User: The target is an SRPBCC family protein.

Target sequence: MTLNLQGSSDGRRQSSLRGLVVAGLVFVYGYLAIRSWLNNWGATDSETTQPLPGDDLVPDPNYQATRAITIDAPPEEVWPWIVQLGAGRGGLYSYDWLDILFGILDRPSANKIRPEYQTLESGDTIPTGDEGEGLLVKAVEPERALVTVPESLPEETLTWVFVLEPLTEERTRLLTRNRGSIDWSLRWLVTLAIIEPAAFLMTRKMLLGIKQRAEAHAAL

Starting minibinder: DDEDDEERERENEEITAELEAATKAAIEAIEKRYGNGPIAKVLKLILYYATLFFLYPLEMRNQ

Model: All structures and binding outcomes here are computed predictions, not measurements.

User: What do Y49L and T51V, in the binder's second helix, do?

Model: This candidate is predicted to bind better and becomes the current lead. Leu49 only grazes the target's Ile194 and Ala198, where tyrosine rested. Val51 keeps threonine's contacts with target Trp97 and Leu98. Replacing a hydroxyl with a methyl may suit that greasy patch, but neither edit is tested alone.

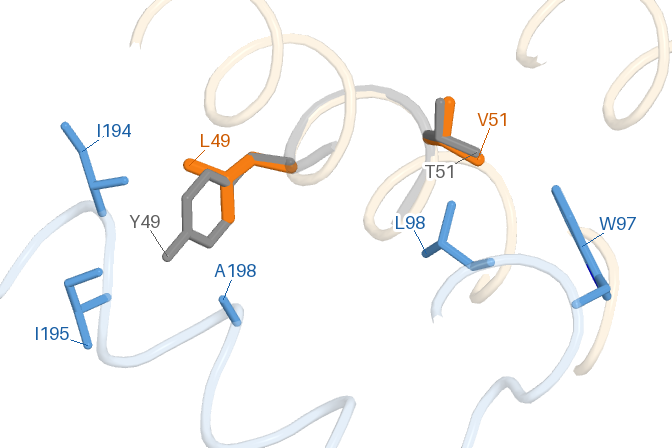
T51V and Y49L near target Trp97, Leu98, Ile194 and Ala198, with old side chains gray, new ones orange and target residues blue. These views use one predicted model apiece and draw its polar contacts as dashes; a bond that most other predictions lack is treated as absent in the text.

User: What about Y56E in that helix, with Q63E at the binder's tip?

Model: The predicted loss is large. Glu56 forms a salt bridge with target Arg204 and still meets Leu201, but lacks tyrosine's contact with Phe200. Binder Glu59 loses its bonds to target Tyr95 and Arg204, and position 63 its faint touch on Arg204. The new charge probably cannot replace the ring's packing.

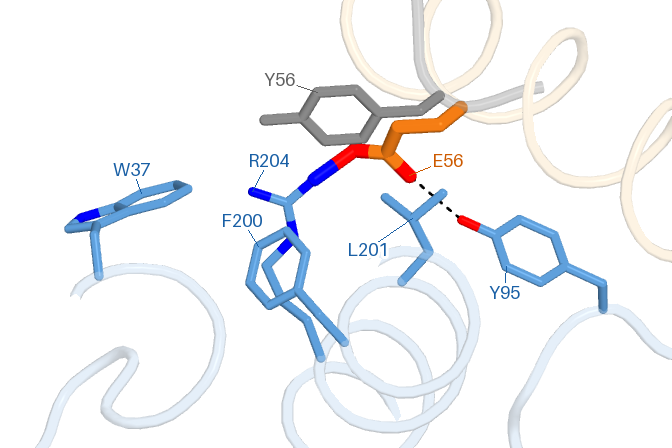
Y56E beside target Tyr95, Phe200, Leu201 and Arg204.

User: And E13A in the first helix, with F53I in the second?

Model: The modelled interaction gets stronger, and both edits carry forward. Position 13 has no stable contact either way. Phe53 lay against target Pro197, Ala198 and Leu201, whereas Ile53 just brushes Leu201. Binder Leu45, Ile46 and Leu49 now engage target Ile194, though contacts with Phe200 and Met202 go. The smaller side chain may let the helix settle differently.

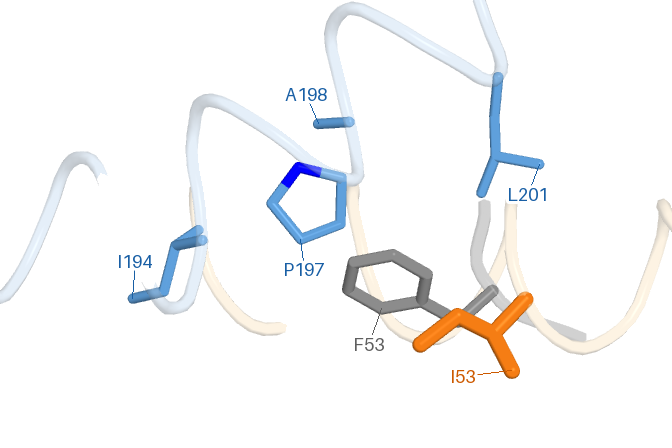
F53I near target Ile194, Pro197, Ala198 and Leu201.

User: How do K24L and Y48F, one in each helix, fare?

Model: They are predicted to bind worse. Position 24 still touches target Leu101. Phe48 stays against target Leu98 and Phe102 and reaches Ala198 and Met202, but gives up Ile104 and the hydrogen bond to Asp99. The missing hydroxyl is a plausible cause.

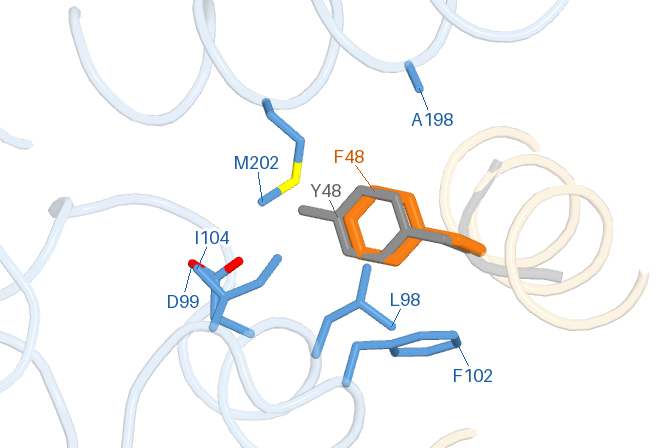
Y48F among target Leu98, Asp99, Phe102 and Ile104.

User: What happens with L47F and E59D in the second helix?

Model: The modelled interaction gets much weaker. Phe47 hardly reaches target Phe102, which leucine sat against. Asp59 keeps the salt bridge to target Lys205, but loses the one to Arg204 and the hydrogen bond to Tyr95. Either edit could be responsible.

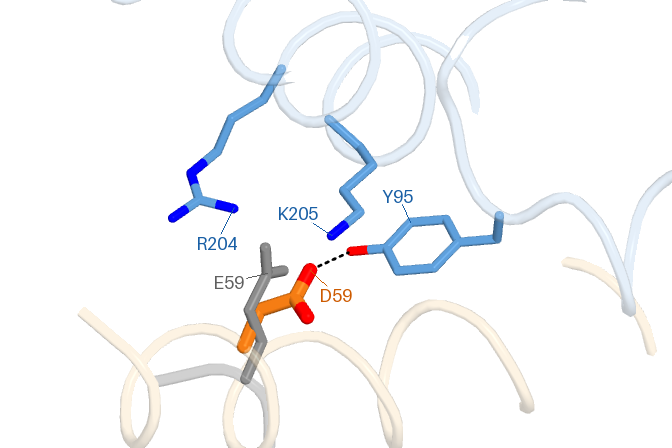
E59D with target Tyr95, Arg204 and Lys205.

User: And K24E with Y48I?

Model: That is a predicted loss. Glu24 remains on target Leu101, while Ile48 retains only Phe102, dropping Leu98, Ile104 and the bond to Asp99. A short, branched side chain apparently cannot span this site as tyrosine does.

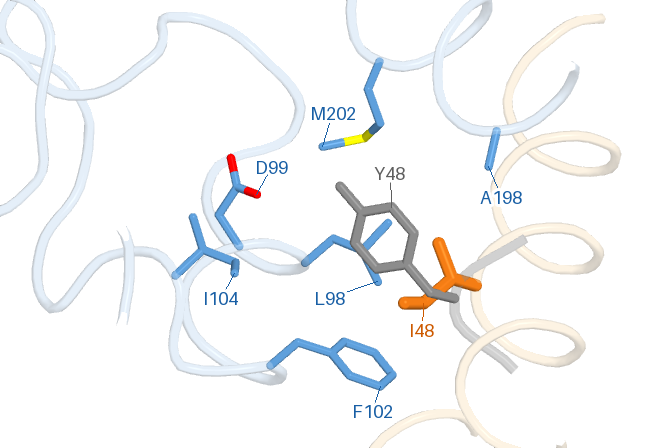
Y48I near target Leu98, Asp99, Phe102 and Ile104.

User: What about L47H and L52A, both in the second helix?

Model: This candidate is predicted to bind far worse. It has no reliable placement on the target, so its contacts are unknown. In the current lead, Leu47 meets target Phe102, and Leu52 nestles among Tyr95, Leu98, Ala198 and Leu201. Making one polar and shrinking the other probably strips away central hydrophobic packing.

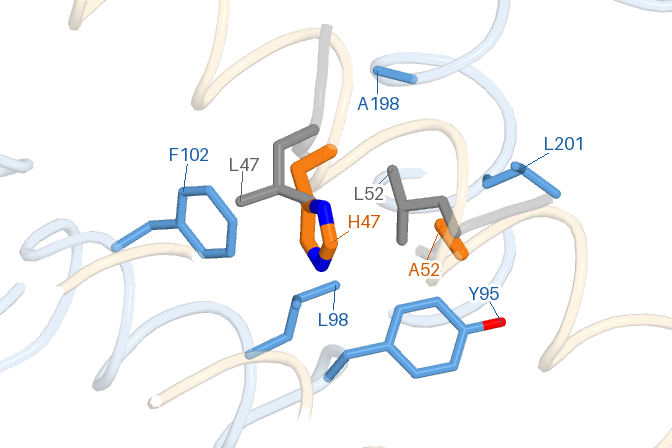
L52A and L47H with target Tyr95, Leu98, Phe102, Ala198 and Leu201.

User: How about Y48V with L49D?

Model: The modelled interaction weakens. Of tyrosine's target partners, Val48 keeps only Phe102, which binder Thr23 and Leu47 no longer touch. Asp49 retains target Ile194 and Pro197 and hydrogen-bonds to the backbone of Ala198, but a charge on this nonpolar patch may cost more than that bond returns.

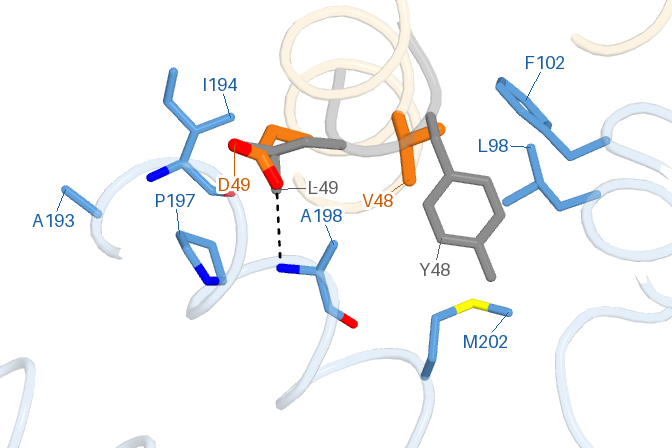
Y48V and L49D near target Leu98, Phe102, Ile194, Pro197 and Ala198.

User: What if E59D is paired with P57A?

Model: This gives a predicted gain and becomes the current lead. Asp59 keeps glutamate's bonds to target Tyr95, Arg204 and Lys205 and also rests against Tyr95. Binder Thr23 gains target Trp97, while Ile46 leaves target Ile194. Position 57 makes no lasting contact, but removing proline may regularize the second helix. That could explain why the shorter aspartate reaches partners here that it misses alongside L47F.

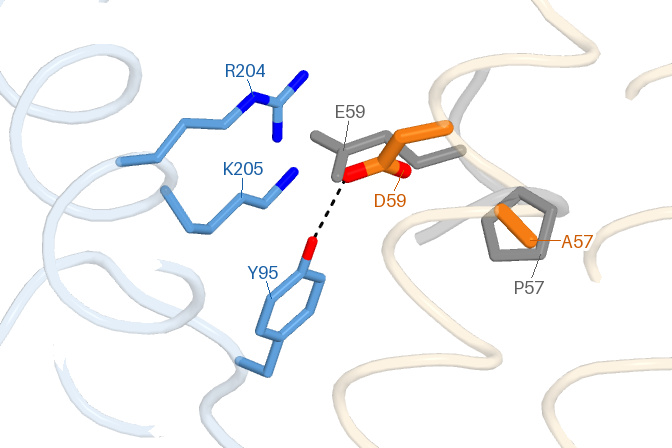
E59D and P57A with target Tyr95, Arg204 and Lys205.

User: And E9K in the first helix, with V42F in the second?

Model: Predicted binding is about the same, so the current lead stays. Position 9 remains off the interface. Phe42 adds a contact with target Ile194 that valine lacked, without evident benefit.

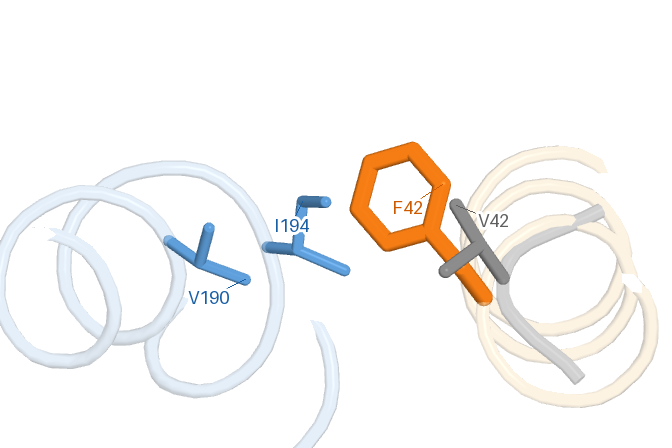
V42F beside target Val190 and Ile194.

User: What do E20D and L55I, one in each helix, do?

Model: They bring a large predicted loss. Asp20 still meets target Trp97, and Ile55 still meets Tyr95 and Trp97. Binder Thr23 loses target Trp97, and Lys44 loses target Phe102. Shortening one side chain and moving the other's branch point may disturb the fit, but the contacts do not explain so large a drop.

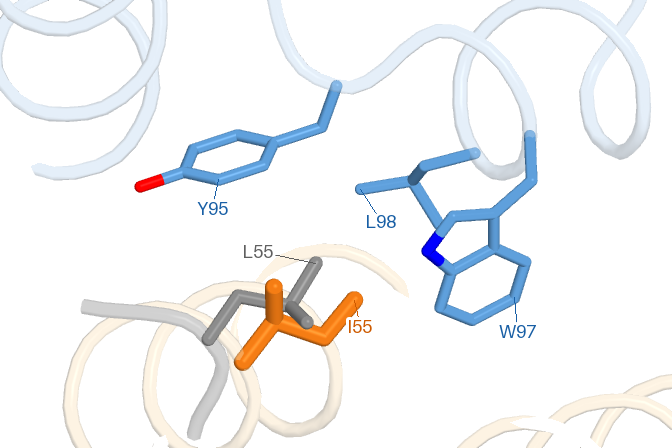
L55I against target Tyr95, Trp97 and Leu98.

User: How about R33K in the first helix, with L45M in the second?

Model: The modelled interaction is essentially unchanged, and neither edit is kept. Position 33 stays out of contact, and Met45 takes over leucine's place on target Ile194, suggesting that either hydrophobic side chain serves.

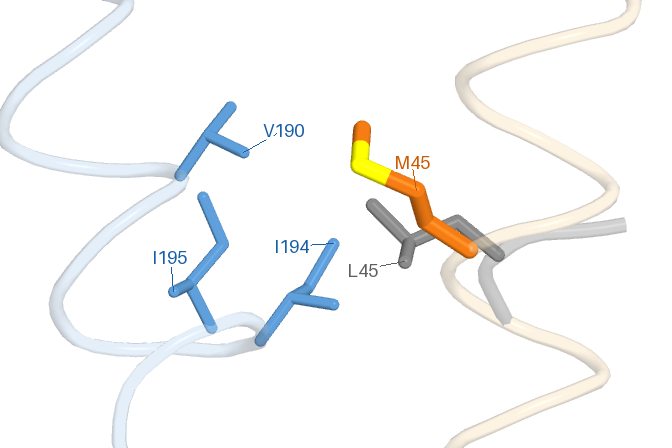
L45M near target Val190, Ile194 and Ile195.

User: And L55V with Y56Q?

Model: This pair is predicted to bind much worse. Val55 keeps target Tyr95 and Trp97, but binder Thr23 again loses Trp97. Gln56 stays on target Leu201 and hydrogen-bonds to Tyr95 while leaving Arg204. Both candidates with a beta-branched residue at 55 suffer large predicted losses, as do both lacking Tyr56, which suggests that side-chain shape matters at these positions.

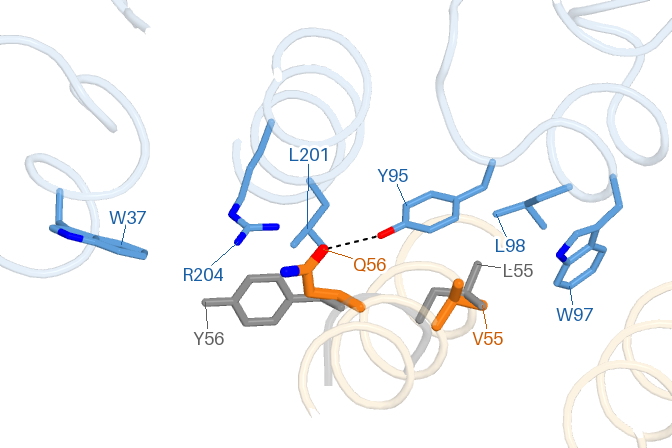
Y56Q and L55V with target Tyr95, Trp97, Leu201 and Arg204.

User: What about E9K with K32A, both in the first helix?

Model: There is no appreciable predicted change, so the current lead stands. Neither position holds a target contact before or after, which probably explains the tolerance of altered charge.

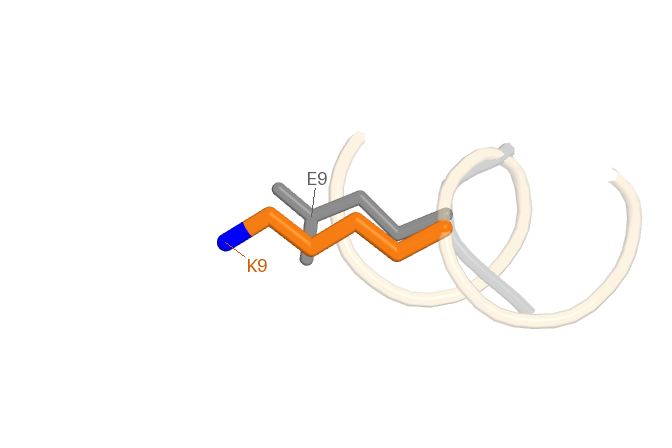
E9K, with no target residue close enough to be drawn.

User: How does I27M in the first helix fare with V51Y?

Model: The result is a predicted loss. Met27 keeps target Phe102 but leaves Leu101. Tyr51 adds Phe102 to valine's partners, and binder Glu20 gains a hydrogen bond to target Trp97. However, binder Thr23, Lys44 and Tyr48 lose target Trp97, Phe102 and Ala198, respectively. The bulky ring may crowd its neighbors.

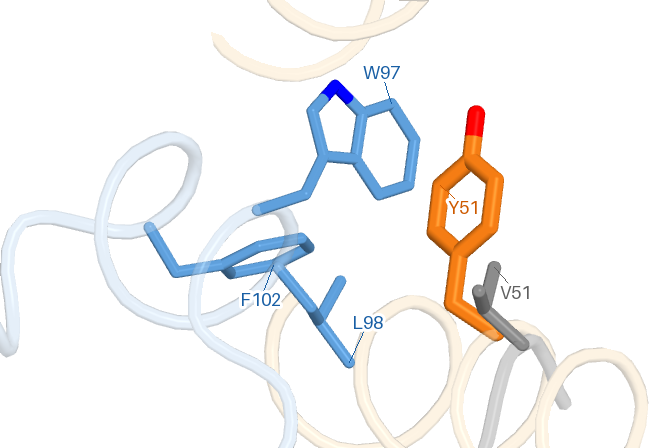
V51Y among target Trp97, Leu98 and Phe102.

User: And K44R with L49F, in the second helix?

Model: The modelled interaction gets weaker. Arg44 meets target Phe102 as lysine did. Phe49 keeps target Ile194 and Ala198 but loses Pro197, while binder Leu45 and Tyr48 come off Ile194 and Ala198, respectively. An aromatic ring may be too bulky here, consistent with the earlier predicted gain when Tyr49 is replaced.

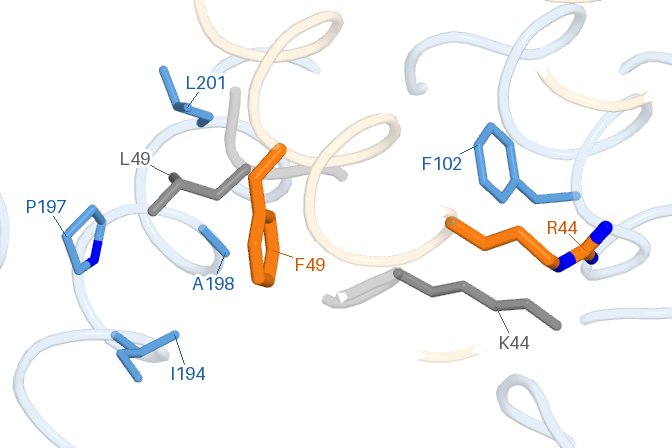
L49F and K44R near target Phe102, Ile194, Pro197 and Ala198.

User: Which design is best overall?

Model: The current lead, carrying E13A, Y49L, T51V, F53I, P57A and E59D, is predicted to bind far better than the start, with a confidently modelled interface.

Its sequence: DDEDDEERERENAEITAELEAATKAAIEAIEKRYGNGPIAKVLKLILYLAVLIFLYALDMRNQ

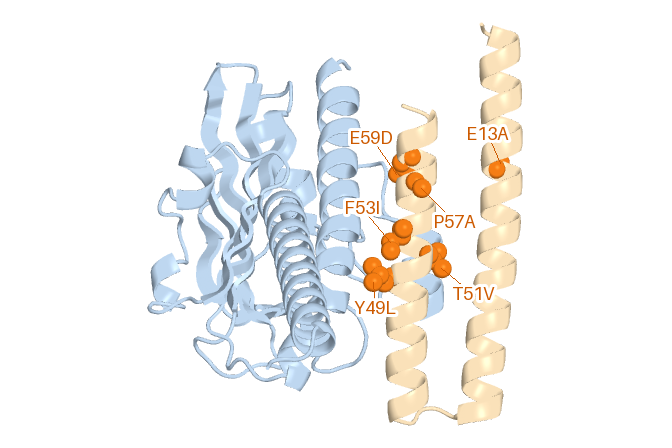
The whole final complex, with the target pale blue, the binder pale orange and side chains that differ from the start as orange spheres.

User: What does this target want from a binder?

Model: The predictions favor a closely fitted hydrophobic face with a few polar anchors, though paired edits leave individual contributions uncertain. On the binder's second helix, Leu52 sits among target Tyr95, Leu98, Ala198 and Leu201. Binder Leu47, Val51 and Leu55 cover target Tyr95, Trp97, Leu98 and Phe102, while the first helix, including Glu20, Thr23 and Ile27, flanks target Trp97, Leu101 and Phe102. Near target Ile194 and Ala198, aliphatic residues are favored: leucine or methionine at 45, leucine at 49 and isoleucine at 53.

For the anchors, the predictions favor tyrosine at 48, bonding to target Asp99, tyrosine at 56, against target Leu201 and Arg204, and an acid at 59 that reaches target Tyr95, Arg204 and Lys205, as aspartate does alongside binder Ala57.

They disfavor replacing either tyrosine or the leucine pair at 47 and 52, beta-branching at 55, rings at 49 or 51, and an acid at 49. Charge changes at 9 and 32 make little predicted difference, and an added contact alone does not ensure a predicted gain.